# Stepwise mutation of a minibinder against an Azospirillum DUF2793 domain-containing protein

Target, DUF2793 domain-containing protein from Azospirillum: MTSFPLPPGFALDDIVALTLIAAEMARVRTAEQRPADGDAVYTDGDLAAAGGVYLLNAGASDLVRADYPPGKPCDLWPWANDQWKPKSPIRDAVRGCALGAFEISRRLRAGEPVEG

Starting binder, a 67-residue minibinder: MSKVDFDAVSKRQRAKVKYDPKLEEDKDFAVDFFRSILENNEIELTEAELDRALSIIYADVDSYEDD

A model of the two together, with the target as the first chain:
């Protein structure tokens, strides 16, 4: 199945954004060698938490972002400090979205229903 | 007017970032994903739109080297 019609009004930049997110997910799976079944350990929602922290950083002012340089994440960060690697706002948003997508993927693979 | 040549534009934009054997498969995946969406939805871009989009895509993948 190769057809997936996009809804009317989808901007080119929406497609580019999806591309950047997909590429980041692929990078994590292959370059960092983190296959999908390895996500099963994050039952506390850490993928979503880490993604949320990257998204907060992406939306933050330059002044706020300066408080959280690489290696010094905020208290909501669920992993080791040296795993916190903020970049540009776009790059942080891409990483945050990819982590959120992995949370969705993990929960689907665990058999969780889409509706509550 | 002839259709915009995706491969020619892609090659031009790819040449603007350094060859890095660790990132070439990442570049291939991103570009193939983008092309697939365009083709499956019969989206035809102008050369300017394609140049801009591929420039962004290649630049993002090139930024991976710190991870």

All structures and binding changes described here were computational predictions, not laboratory measurements.

## 1. R52K + S63Y

With R52K + S63Y, predicted binding came out far weaker than for the starting design, the initial incumbent. In the binder's third helix, R52 had formed a salt bridge with target D13, while S63 lay at the fringe of target K87 and R91. The variant had no reliable docked structure. Lysine's shorter reach or tyrosine's bulk could have been responsible.

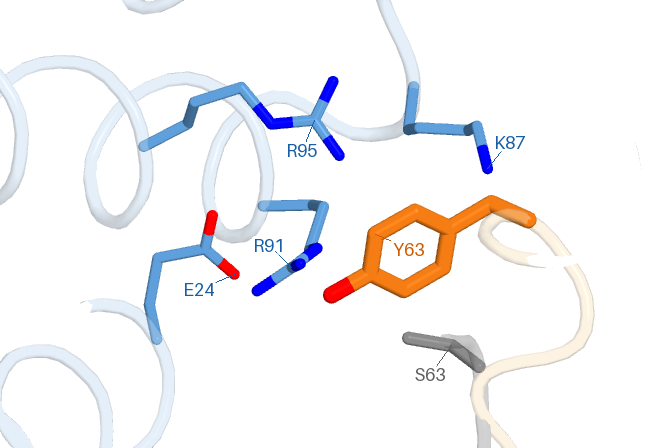
S63Y overlaid on the earlier design's pose near target E24, K87, R91 and R95, with the old side chain gray, the new one orange and target residues blue. Each close-up shows one of several predicted models, with close polar atoms joined by dashes; only those that persist from model to model count as bonds in the text.

## 2. F34K + D60T

For the F34K + D60T variant, predicted affinity declined sharply. F34, in the second helix, had packed against target L12 and I15; D60, in the third, had contacted target L20 and paired with R91. The complex could no longer be modelled with confidence. Placing a charge on a hydrophobic patch and removing a salt bridge were both plausible causes.

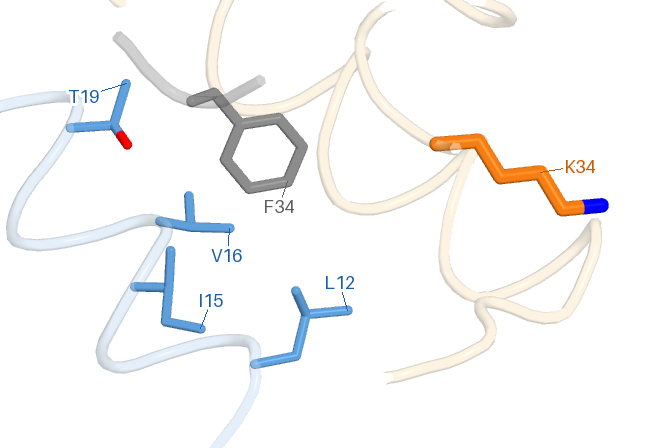
F34K overlaid on the earlier design's pose, with target L12, I15, V16 and T19.

## 3. F33R

The predicted consequence of F33R for complex formation was a large loss. This second-helix phenylalanine had rested on target T19 and A22, and no dependable binding mode emerged without it. Those small side chains presumably favored a flat, nonpolar partner and offered nothing to offset arginine's charge.

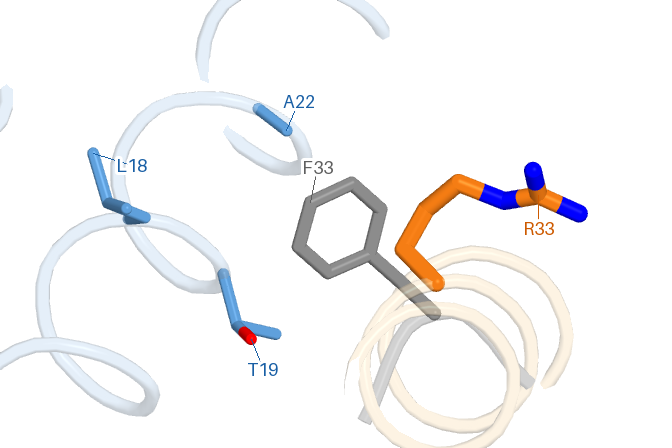
F33R with target L18, T19 and A22.

## 4. D26Y + D51A + Y64F

The D26Y + D51A + Y64F variant showed improved predicted binding and became the incumbent. In the second helix, D26 had only grazed target R27 and T30, whereas Y26 packed against target A26 and R27. In the third, F64 kept tyrosine's contact with target R27 but lost its packing on R91 and its hydrogen bond to the A23 backbone. Position 51 made no consistent target contact as either residue. The added packing at position 26 may have helped, but no mutation was isolated.

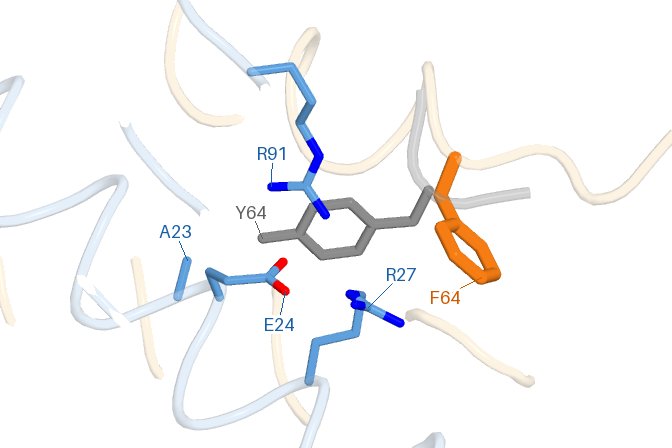
Y64F with target A23, E24, R27 and R91.

## 5. A53F

A53F appeared to impair modelled binding severely. A53, in the third helix, had made only marginal contact with target V16, and the variant could not be placed on the target with confidence. The light contact evidently did not mean there was room to spare: a phenyl ring may have crowded the target or the binder's own helices.

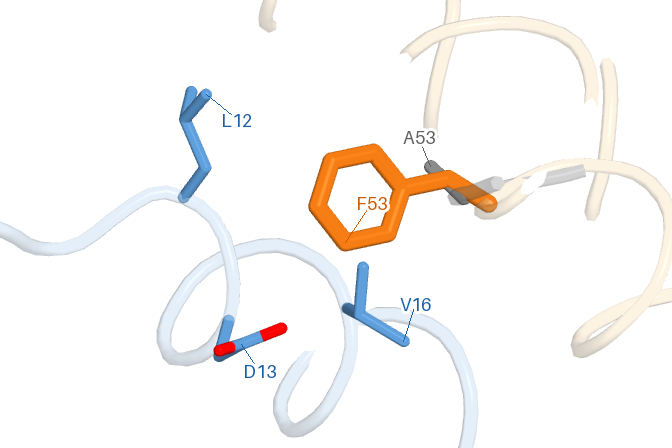
A53F with target L12, D13 and V16.

## 6. D60F

With D60F, predicted binding came out stronger, and the variant became the incumbent. Phenylalanine gave up aspartate's salt bridge with target R91 but packed against that residue and V94, while keeping contact with L20. Nearby, binder S63 gained a backbone hydrogen bond to target R91, and binder D66 and D67 formed salt bridges with target R91 and K87, respectively. The ring apparently filled a hydrophobic site while the binder's acidic tail took over the charge pairing.

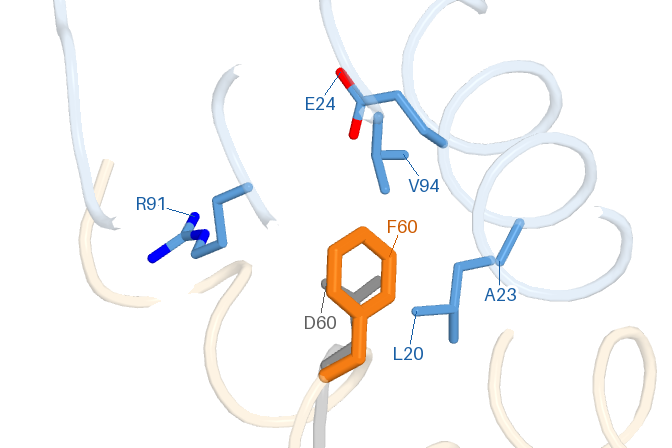
D60F with target L20, A23, E24, R91 and V94.

## 7. S2K + E42K + F60V

For the S2K + E42K + F60V variant, computed affinity fell steeply. Loop positions 2 and 42 had no stable target contact before or after. V60 reached only target L20, leaving R91 and V94, and binder S63, D66 and D67 lost polar contacts with R91. New packing by binder Y26 on target A31, and by F64 on target E24 and R91, did not compensate. Valine was probably too small, although the added positive charge could have contributed.

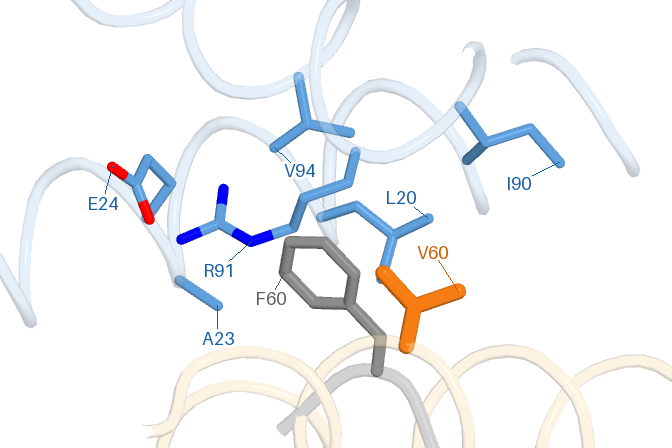
F60V with target L20, A23, E24, I90, R91 and V94.

## 8. Y26L

Y26L made essentially no difference to predicted complex formation and was not retained. In the incumbent, Y26 packed against target A26, R27 and T30 and hydrogen-bonded to T30 and the A31 backbone. Leucine kept only the packing on A26 and R27. This suggested that nonpolar coverage of those residues mattered more than the hydrogen bonds.

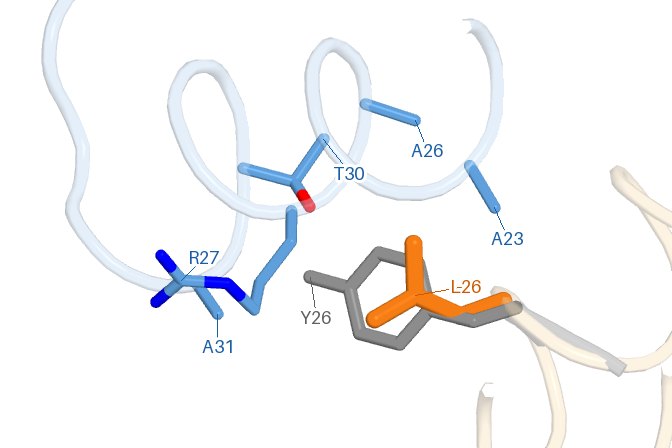
Y26L with target A23, A26, R27, T30 and A31.

## 9. E25R + L45M + F64L

The E25R + L45M + F64L variant showed greatly reduced predicted binding. Position 25, in the second helix, stayed peripheral near target T30, and loop residue M45 contacted target L12 as leucine had. L64 retained target R27 but lost the packing that F64 made on A23 in the incumbent. The smaller side chain was a possible cause, as was placing a new positive charge near target R27.

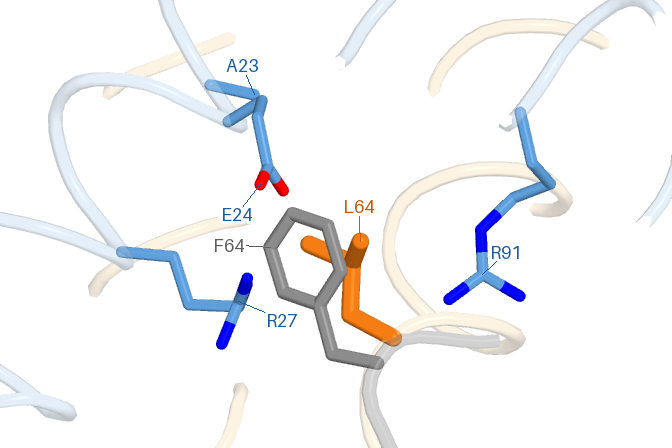
F64L with target A23, E24, R27 and R91.

## 10. F34W

F34W appeared to weaken modelled binding substantially. The incumbent's F34 packed against target L12, I15 and V16; tryptophan kept I15 and V16 but lost L12. Since the side chain remained aromatic and largely nonpolar, the result pointed to shape, with the larger ring system fitting this patch poorly.

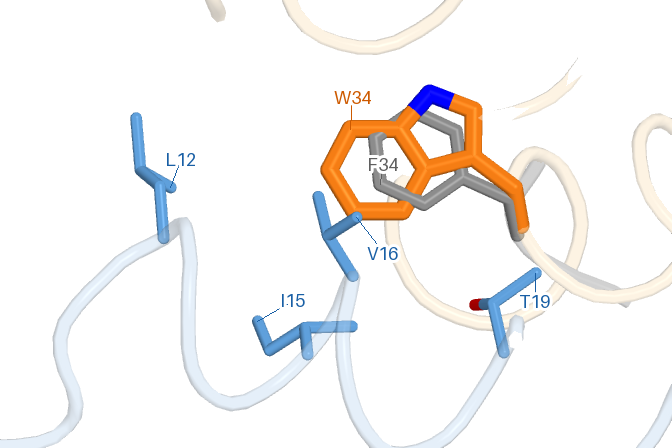
F34W with target L12, I15, V16 and T19.

## 11. Y26N + A30M

With Y26N + A30M, predicted binding came out much weaker than for the incumbent. Y26 had covered target A26, R27 and T30, while A30, one helical turn away, had lightly brushed target T19 and A23. No trustworthy complex was obtained. Asparagine may have lacked the nonpolar surface that tyrosine and leucine provided, or methionine may have wedged the helices apart.

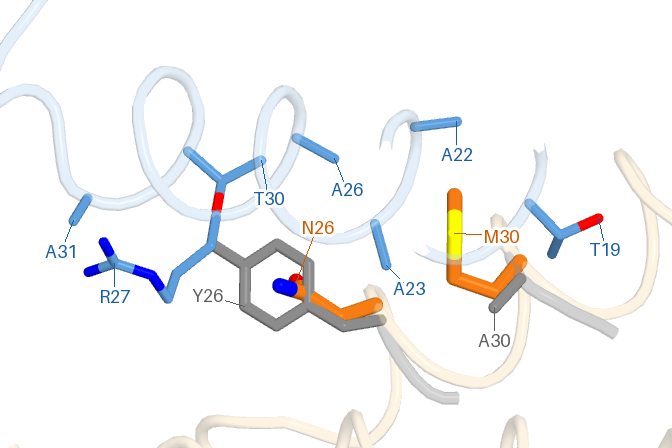
Y26N + A30M with target T19, A22, A23, A26, R27, T30 and A31.

## 12. I37R

For the I37R variant, predicted affinity declined. This second-helix position packed against target I15 both before and after, so the contacts alone did not explain the decline. A flexible, charged side chain was presumably a poorer partner for I15 than a compact hydrocarbon.

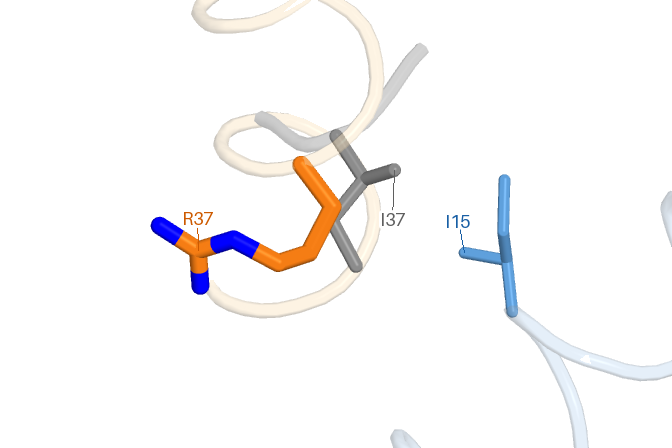
I37R with target I15.

## 13. R52V + A53G

R52V + A53G brought a large loss in predicted complex formation, leaving no credible binding mode. Valine could not reproduce the salt bridge from R52 to target D13. Glycine removed the methyl group beside target V16 and may have loosened the third helix. Both variants lacking R52 had now fared badly, but each carried a second mutation.

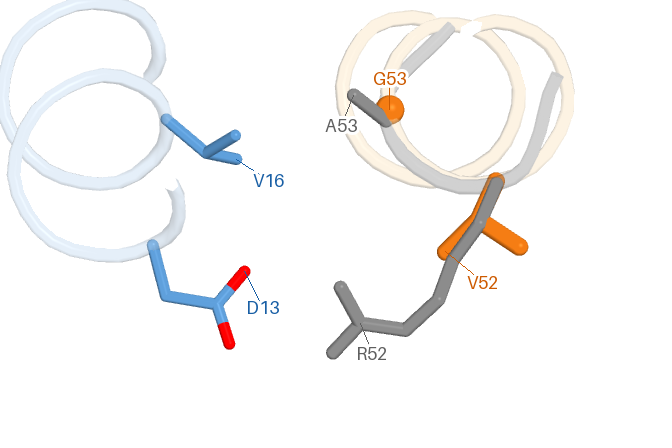
R52V + A53G overlaid on the earlier design's pose, with target D13 and V16.

## 14. A15S + N40E

The A15S + N40E variant showed essentially unchanged predicted binding and was not carried forward. Position 15, in the first helix, stayed out of the interface. N40, in the second, had no stable target contact in the incumbent, whereas E40 hydrogen-bonded to the side chain and backbone of target S3. Such bonds near a chain terminus may add little, since water competes for the same groups.

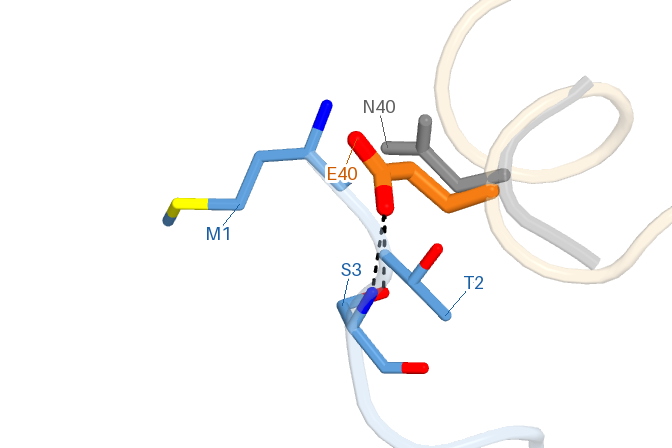
N40E with target M1, T2 and S3.

## 15. S36G + N40S

S36G + N40S appeared to improve modelled binding, and the variant became the incumbent. Neither second-helix position made a persistent target contact before or after, so direct interactions did not account for the gain. The smaller residues may have altered how the helix settled against the target.

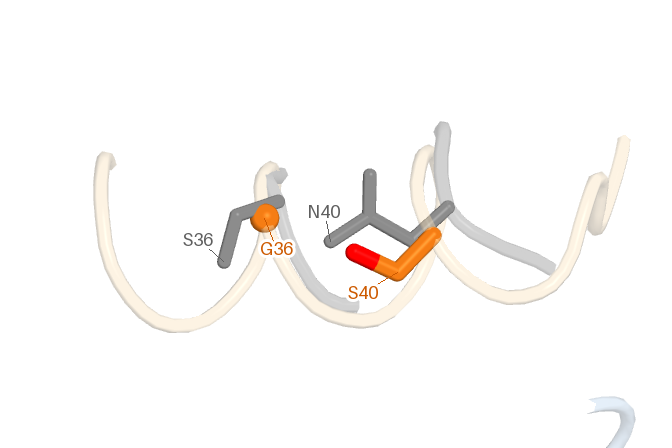
S36G + N40S, with no target residue close enough to be drawn.

## 16. F29V + F33L + I37V

With F29V + F33L + I37V, predicted binding came out far weaker. Along one face of the second helix, F29 had packed against target A22, A23 and A26, F33 against T19 and A22, and I37 against I15. The variant's placement was too uncertain to assign contacts. All three replacements were hydrophobic but smaller, suggesting that this face needed volume as well as nonpolar character.

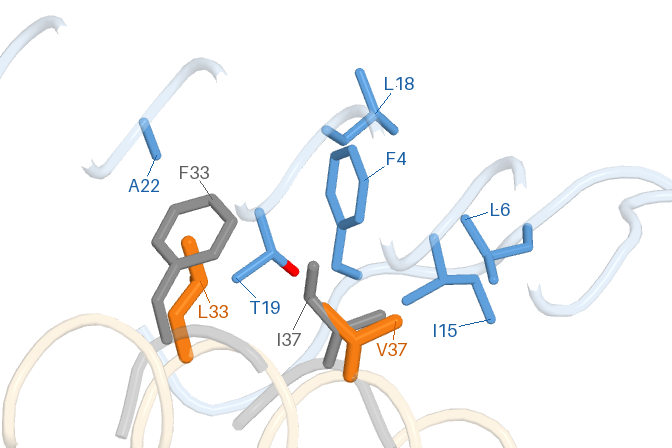
F33L + I37V with target F4, L6, I15, L18, T19 and A22.

## 17. Q13E + E42K

For the Q13E + E42K variant, predicted affinity held steady, and the incumbent was kept. Neither position 13, in the first helix, nor loop position 42 engaged the target consistently before or after. Tolerance of E42K here strengthened the inference that F60V had driven the loss in step 7.

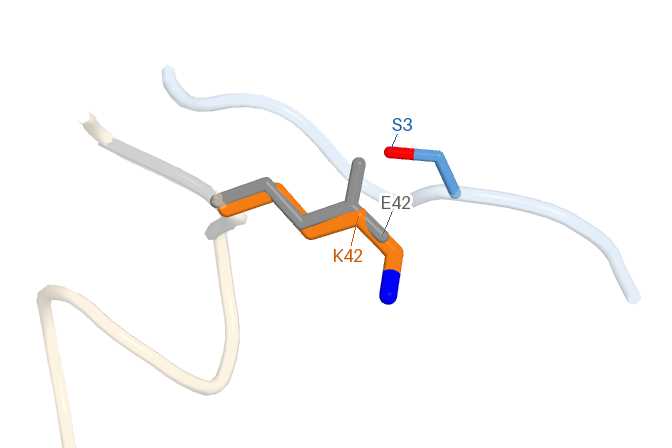
E42K with target S3.

## 18. Y26W

The predicted effect of Y26W on complex formation was a large loss. Tryptophan kept contact with target R27 and a hydrogen bond to T30, and it packed against A31. It lost tyrosine's packing on target A26 and T30 and the bond to the A31 backbone. Leucine had shed the T30 and A31 contacts without penalty, so losing A26, or the added bulk itself, was the likelier cause.

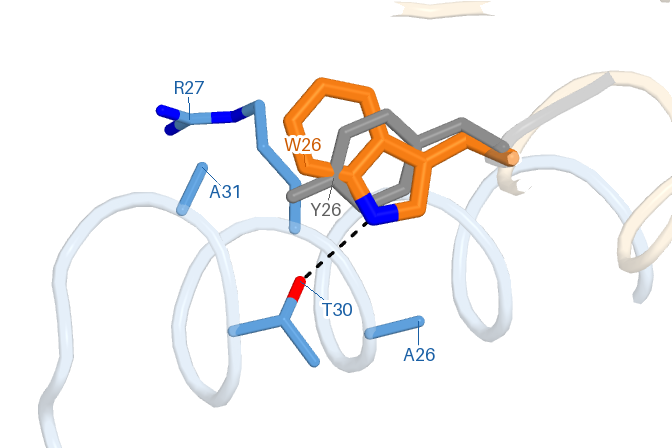
Y26W with target A26, R27, T30 and A31.

## 19. I57L

The I57L variant showed reduced predicted binding. Both residues packed against target T19 from the third helix, so no lost contact explained the result. Because the two are isomers, the site may have preferred isoleucine's branching close to the backbone.

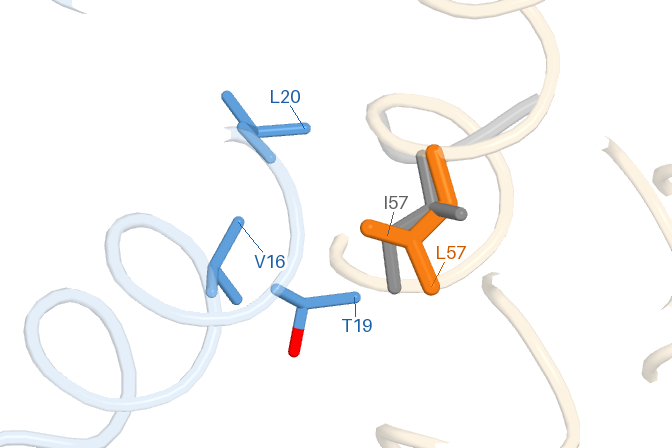
I57L with target V16, T19 and L20.

## Final design and target preferences

The best design was the incumbent from step 15, carrying D26Y + S36G + N40S + D51A + D60F + Y64F. Its interface was modelled with confidence, and its predicted binding was far stronger than that of the starting design.

Final binder: MSKVDFDAVSKRQRAKVKYDPKLEEYKDFAVDFFRGILESNEIELTEAELARALSIIYAFVDSFEDD

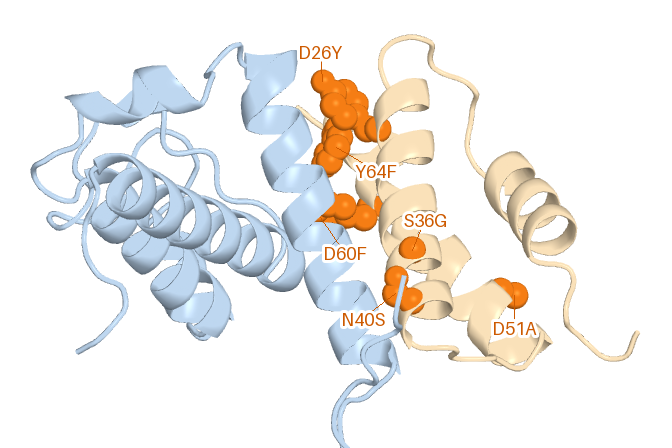
The final complex, with the target pale blue, the binder pale orange and side chains that differ from the start shown as orange spheres.

The predictions favored closely fitted nonpolar side chains along the target's helical surface from L12 to A31. In the binder's second helix, these were F34 on target L12, I15 and V16, I37 on I15, F33 on T19 and A22, and F29 on A22, A23 and A26. Binder position 26 accepted tyrosine or leucine, both of which covered target A26 and R27. In the third helix, isoleucine was preferred to leucine at position 57, against target T19, and F64 covered target A23 and R27. The clearest single gain came from phenylalanine at position 60, spanning target L20, R91 and V94.

Charge pairs flanked this hydrophobic surface: binder R52 met target D13, while binder D66 and D67 met target R91 and K87. The predictions were consistent with keeping these, although none was tested alone.

The predictions disfavored arginine at binder positions 33 and 37, tryptophan at 26 and 34, and phenylalanine in place of A53. With less certainty, because the mutations came in combination, they also argued against smaller side chains at 29, 33, 37, 60 and 64. Overall, they favored hydrophobic residues matched in size and shape to each site over extra bulk or peripheral hydrogen bonds.